Designing a minibinder against a ferric uptake regulation protein

The target is the ferric uptake regulation protein from Nitrospinota.

Target sequence: MASKELEVLEDYIAQNNLKITRQRRSVLNAFLECEKHVSAEELYKLVTEKEPKIGLATVYRTLALLTQSQLAQELDFGDGQKRYEHRFMHSHHDHMICTECGKILEFNHPLIEKFQEEVATRNGFTITSHKLHMFGICSECR

Starting binder sequence: GPETREEEETHDGKTVKATVTRDGNTFTFRLPDDQVVVAKEKPDGKPAEIEIIARLKSFDEKDAIAIIIAVLILLNRLLEKNQ

Predicted starting complex, target first:
């Protein structure tokens, strides 16, 4: 599995005078196996299959470390629950969220990328990331 | 303080008519039927990022993408006029 990602996290932790625990390593491994974004609660359920005594707080703290080390991106889809996706093995994509059924559709469009970069340039900075979330009612729920 | 303008742009046959409010680095595009698109630039000490959050009444994927592209074109045009 992704030993390179683990090395990056371990280097970040060492640089900040922290330690990676067995439980945090288990959370990381479960997270890197996810093909899609997950909530902390969903990730917790996955990790407890191998680490039954792990607490939800440990999962949250590990996700915070991953976000601070830029191995994860925190996503807010407006349903009161934050979600995370790892950036190590993902191509960039944007999200459409159905407010009726909760379906999440992932997309990427070259013109959206182009115009977002132009906005950044006109405001005097170089963009290296963006978040685009669209909320509405999908065709199946209409 | 915040300034407000009326703007219009068409992309791929979708026309966006918006009341646009700018407050610092935040642009709010208010569309018909209580739809809104908020664009926010977040300068920091790391690579800068742009957040765009759109709340549409309903959407076909193509229509939603066309609306966002039209909003981005409007945003770029508004920023160009201020330079």

All structures and effects on binding described here are computed predictions, and none has been measured.

Problem: With the starting design as the template, what does the swap I50L do in the binder's fifth strand?

Solution: It is predicted to be neutral, so Ile50 stays. Isoleucine touches the target's Val119, Ala120, Phe125 and Ile127. Leucine keeps Val119, gives up the others and reaches the target's Gln116. A backbone hydrogen bond to target Ser129 appears while another, to Thr128, disappears, so gains and losses may roughly cancel.

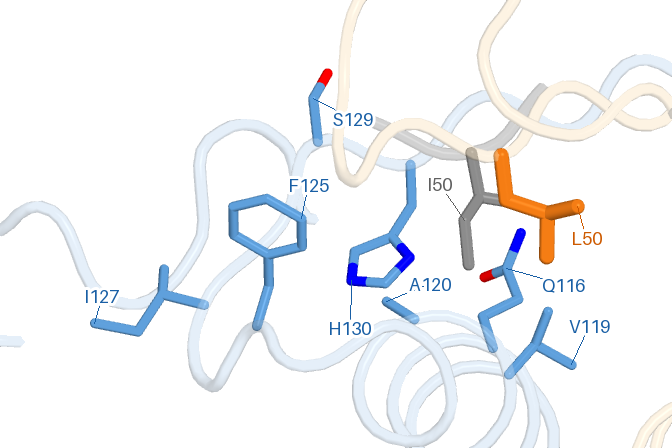
I50L, with the old side chain in gray, the new one in orange and target residues, including Gln116, Val119 and Phe125, in blue. Throughout, dashed lines are the polar contacts of just the one model drawn; some don't hold up in repeat predictions, and the text doesn't count them.

Problem: What happens when I53T puts a smaller, more polar side chain on the same strand?

Solution: The variant is level with the template by the score and is not kept. Threonine rests against the target's Phe135 as isoleucine does. Both branch at the beta carbon, a shape that suits strands, which may explain the tolerance.

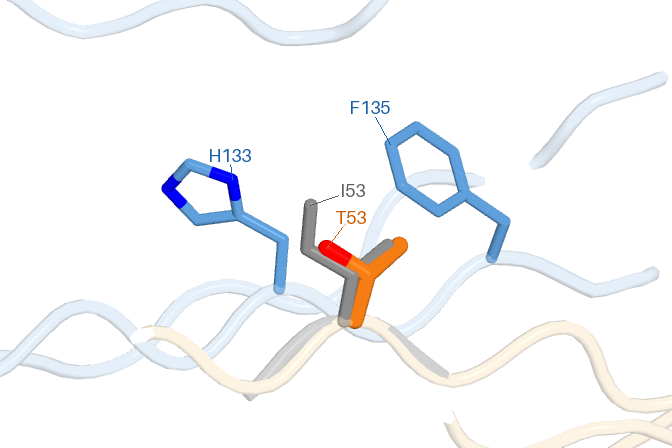
I53T beside the target's His133 and Phe135.

Problem: How does A54N, one step further along, fare?

Solution: It is inferior by the score. The binder's Ala54 forms backbone hydrogen bonds with the target's His133 and Phe135 and nestles against Met134. The variant cannot be placed reliably on the target, but a larger, polar side chain plausibly fits poorly against that methionine.

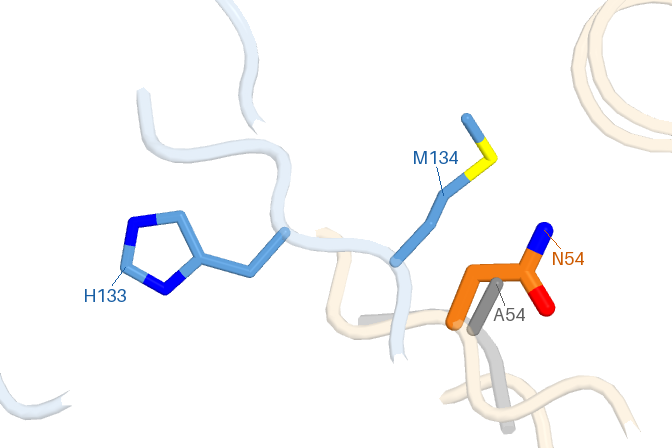
A54N with the target's His133 and Met134.

Problem: What does reversing a charge in the fourth strand, with E41K, do?

Solution: The swap is predicted to be deleterious. The binder's Glu41 makes a hydrogen bond to the target's Asn123, and lysine cannot accept such a bond as glutamate can. That is only a possible cause, since the variant's modelled position is uncertain.

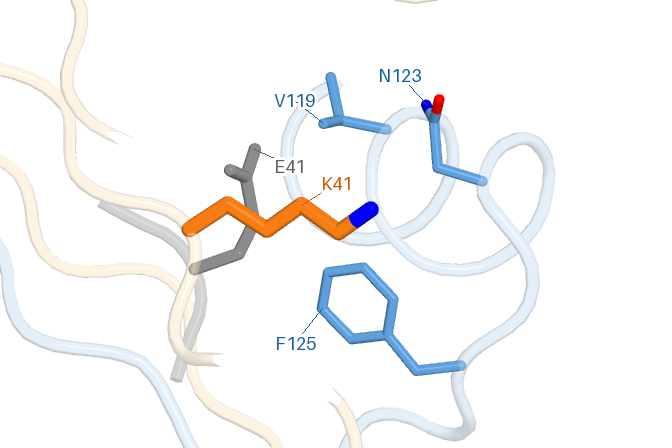
E41K near the target's Val119, Asn123 and Phe125.

Problem: What follows when L72A shortens a side chain in the binder's helix?

Solution: By the score, this variant is inferior. The binder's Leu72 lies against the target's Ile112, Phe115 and Gln116. There is no dependable model of the new contacts, but alanine probably leaves this largely hydrophobic patch unfilled.

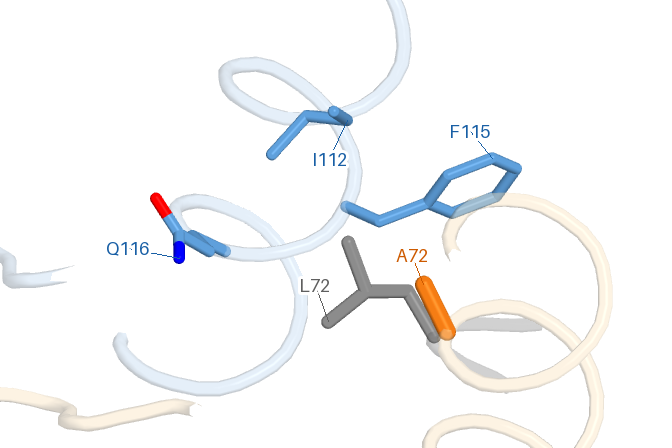
L72A facing the target's Ile112, Phe115 and Gln116.

Problem: And what about proline at that position, L72P?

Solution: This too is predicted to be deleterious, and Leu72 remains. Again no trustworthy complex emerges. Proline lacks both leucine's reach and the backbone hydrogen that a helix uses for bonding, so it may disturb the fold as well as the packing.

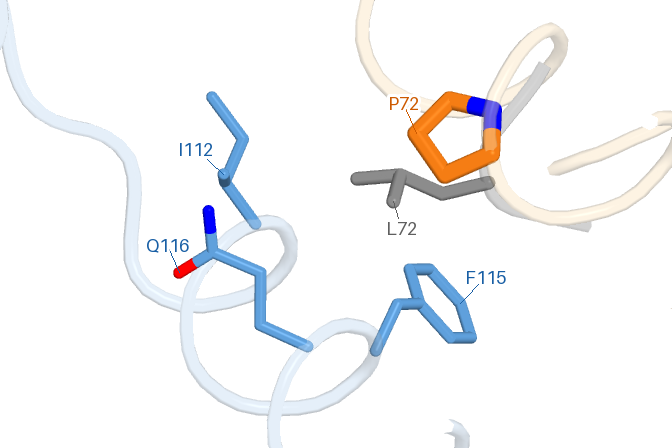
L72P with the target's Ile112, Phe115 and Gln116.

Problem: What do E41F and P43I do together in the fourth strand?

Solution: The pair is predicted to be beneficial, and the variant becomes the template. The binder's Phe41 trades the hydrogen bond to target Asn123 for contact with Val119, while Ile43 reaches the target's Phe125, where proline had no lasting contact. Backbone bonds to target Thr126 and Ile137 also appear. Covering hydrophobic surface likely helps, though neither swap can be credited alone.

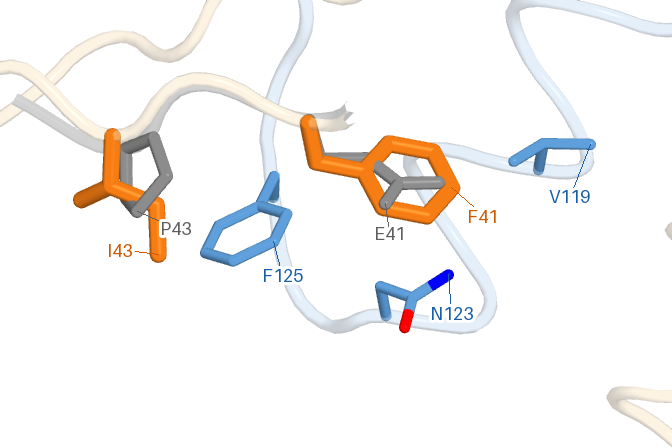
E41F and P43I with the target's Val119, Asn123 and Phe125.

Problem: Does R22N, which removes a positive charge from the second strand, make a difference?

Solution: The prediction is neutral, and the template is unchanged. Neither arginine nor asparagine consistently touches the target from here, so there is probably little to gain or lose.

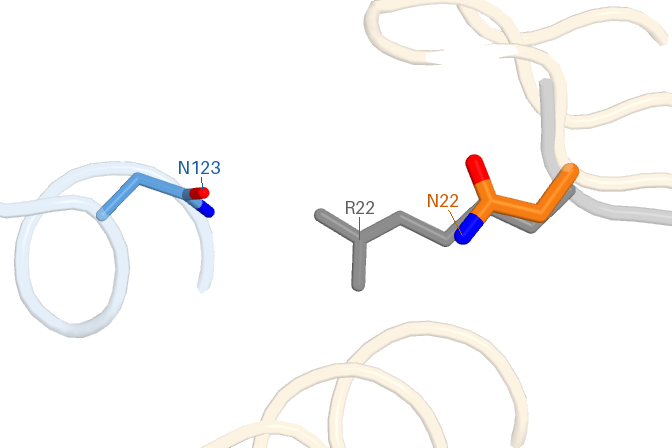
R22N with the target's Asn123.

Problem: How does the binder respond to E51K in the fifth strand combined with E61D in the helix?

Solution: The combination is inferior by the score and is dropped. The binder's Glu51 lies along the target's Lys131, whereas Lys51 hardly grazes it, perhaps because like charges repel. The shorter Asp61 loses glutamate's contact with target Met96, and nearby helix contacts with Met96 and Met134 go too. Either swap, or both, could be responsible.

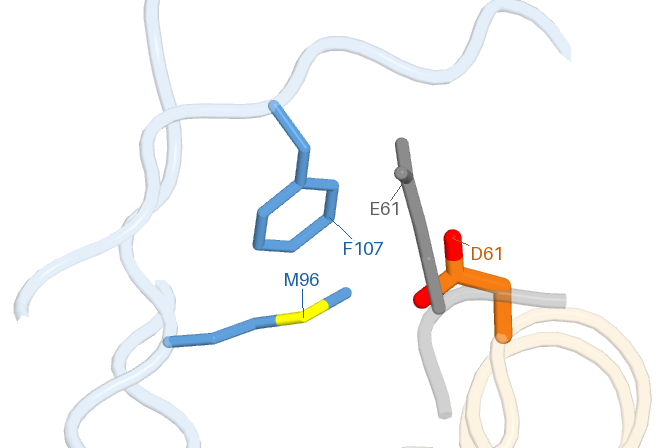
E61D near the target's Met96 and Phe107.

Problem: What does S58Y do in the loop between the fifth strand and the helix?

Solution: It gives a variant that is superior by the score and takes over as the template. Tyrosine touches the same target residues as serine, Ile137 and Arg142. Its broad ring may cover them more fully, since aromatic rings sit well against both aliphatic groups and arginine.

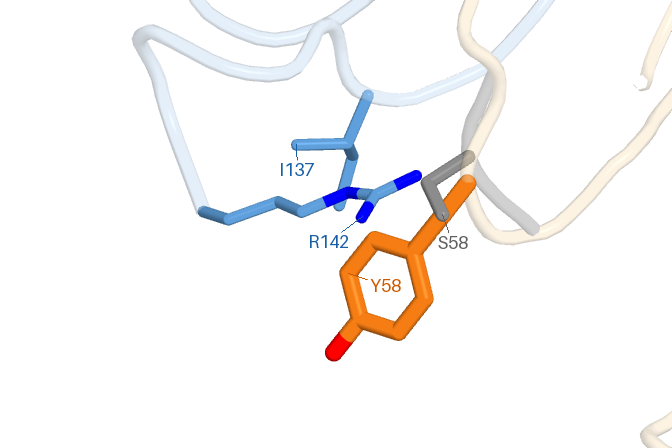
S58Y beside the target's Ile137 and Arg142.

Problem: What is the effect of stiffening the loop before the fifth strand with G45P?

Solution: The swap is predicted to be neutral, so Gly45 stays. Neither residue holds a steady contact with the target, and the loop apparently accommodates either.

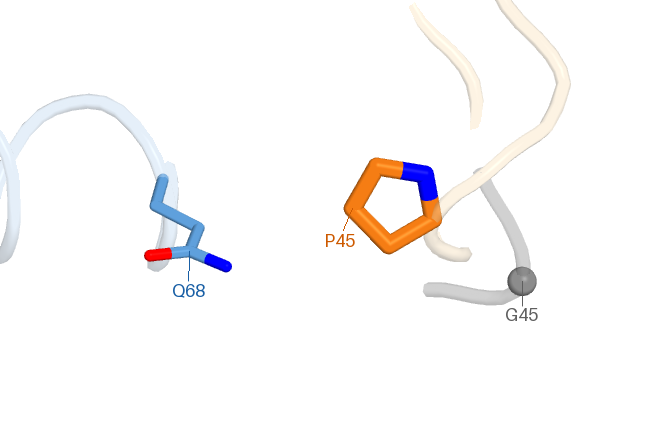
G45P, with the old binder overlaid on the new pose and the target's Gln68 drawn.

Problem: How does an aromatic ring at the end of the fifth strand, R55Y, compare?

Solution: It is about equal by the score and is not carried forward. Tyrosine settles against the target's Phe135, which Arg55 only brushes in this template. Meanwhile the binder's Ile53 loses touch with target His133, possibly offsetting the gain.

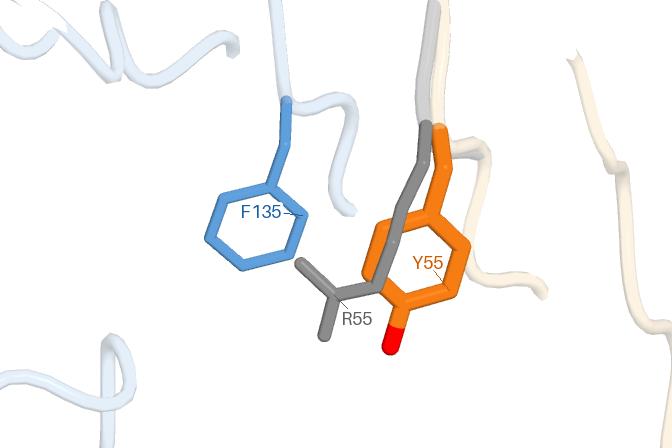
R55Y next to the target's Phe135.

Problem: What happens when A48G removes a methyl group early in the fifth strand?

Solution: The change is predicted to be beneficial and joins the template. Alanine leans on the target's Phe125, whereas glycine hydrogen bonds through its backbone to target Thr126 and Thr128. The binder's Lys46 also gains a backbone bond to Thr126, and its Ile50 picks up Phe125. Losing the methyl may let the binder and target backbones pair more closely.

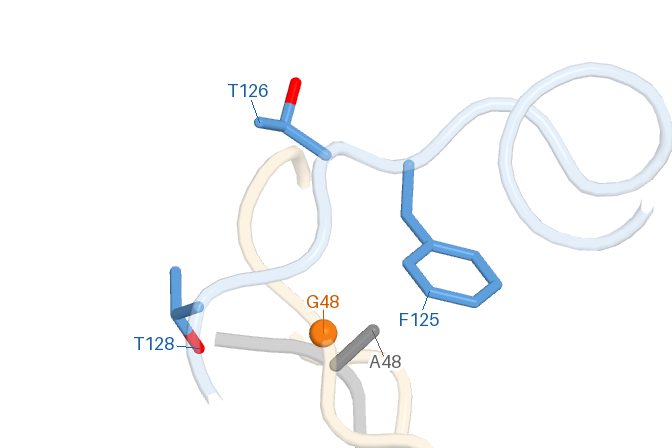
A48G with the target's Phe125, Thr126 and Thr128.

Problem: Does extra bulk in the fourth strand, from A39V, matter?

Solution: The variant is comparable by the score, and Ala39 is retained. Neither side chain engages the target. The binder's Phe59 loses contact with target Ile97 and Cys138, with no evident cost.

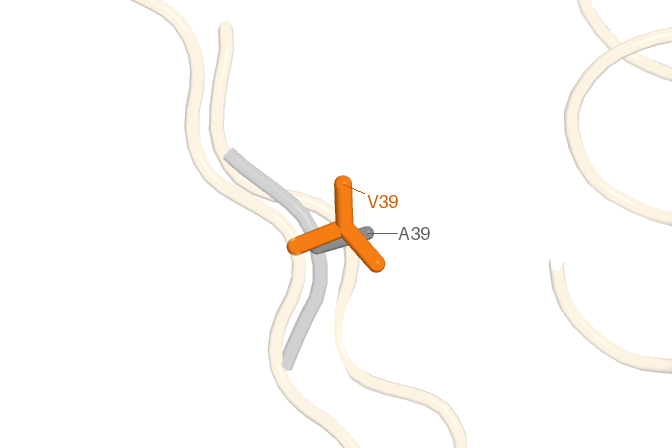
A39V, with no target residue near enough to draw.

Problem: What comes of making I69V and E80Q together in the helix?

Solution: The pair is predicted to be deleterious and is set aside. Valine keeps the target's Leu111 and Phe115 but no longer reaches His109 or Ile112. Glutamine still touches target Arg122 but, being uncharged, loses the salt bridge. The backbone bond from the binder's Lys46 also disappears. Thinner packing and the lost charge pair are both plausible causes, and this variant cannot separate them.

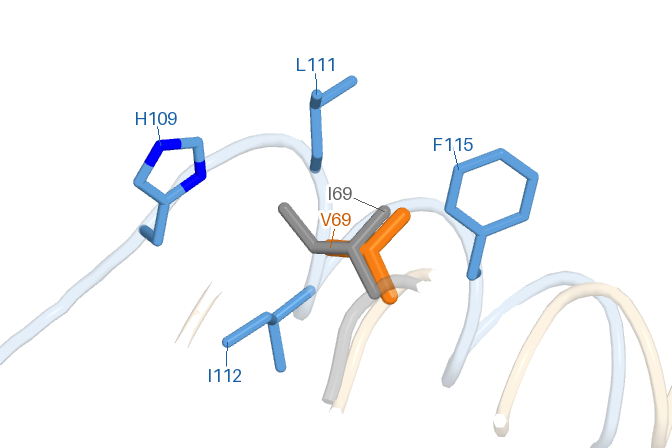
I69V among the target's His109, Leu111, Ile112 and Phe115.

Problem: What does Y58D do by placing an acid in the loop before the helix?

Solution: The result is inferior by the score, so Tyr58 stays. Aspartate still meets the target's Arg142 but lets go of Ile137, and the binder's Lys46 loses its bond to target Thr126. Covering surface here seems to matter more than offering arginine an opposite charge.

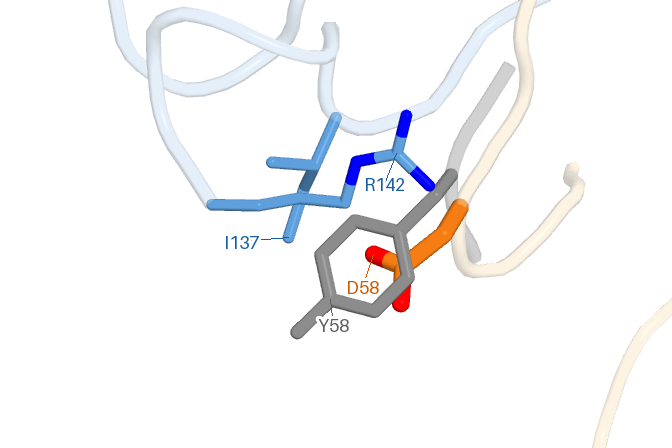
Y58D beside the target's Ile137 and Arg142.

Problem: How does G45P fare alongside P47K, at the start of the fifth strand?

Solution: Together they are predicted to be neutral, and neither is kept. Pro45 rests on the target's Phe125, which glycine only skims, and Lys47 replaces proline's packing against target Thr128 with a hydrogen bond involving the backbone. Backbone bonds to target Thr126 are lost as one to Ser129 forms, suggesting an even trade.

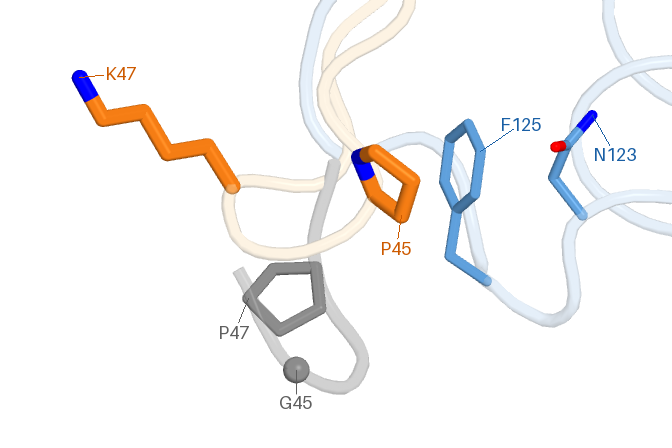
P47K and G45P near the target's Asn123 and Phe125, with the old binder overlaid on the new pose.

Problem: What does P47D do on its own?

Solution: This variant is superior by the score and becomes the template. Aspartate sits against the target's Thr128 just as proline does, so the contacts do not explain the gain. Simply removing proline may not be the reason either, since lysine here, paired with G45P, brings no benefit.

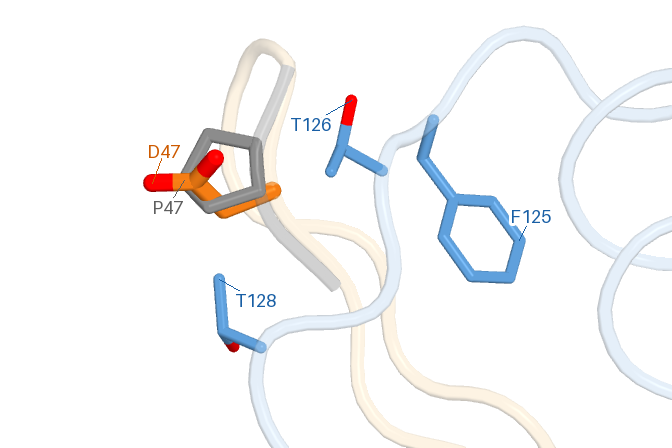
P47D with the target's Phe125, Thr126 and Thr128.

The best design overall carries E41F, P43I, P47D, A48G and S58Y. It is far superior to the start by the score, and its interface is predicted with confidence.

Final binder sequence: GPETREEEETHDGKTVKATVTRDGNTFTFRLPDDQVVVAKFKIDGKDGEIEIIARLKYFDEKDAIAIIIAVLILLNRLLEKNQ

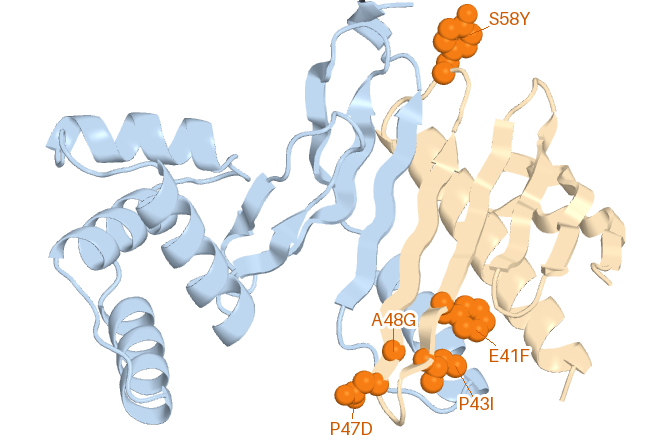
The whole final complex, with the target in pale blue, the binder in pale orange and side chains that differ from the start as orange spheres.

What does this target want from a binder? The predictions favor a strand and flanking loops, binder residues 46 to 59, whose backbone pairs with the target from Thr126 to Ile137. Along this stretch they prefer aspartate at 47, glycine at 48 and alanine over asparagine at 54, while 50, 53 and 55 tolerate the alternatives tried. Large side chains flank the pairing: the binder's Phe41 and Ile43 together cover the target's Val119 and Phe125, and its Tyr58 and Phe59 cover the region around target Ile137, Arg142 and Met96.

On the binder's helix, the predictions favor full-sized hydrophobic side chains, with Ile69 and Leu72 against the target's Ile112 and Phe115, while the binder's Asn76 and Glu80 bond to target Arg122. They argue against alanine or proline at binder position 72, lysine at 41 and aspartate at 58. They also disfavor E51K with E61D and I69V with E80Q, although those swaps are judged only in pairs.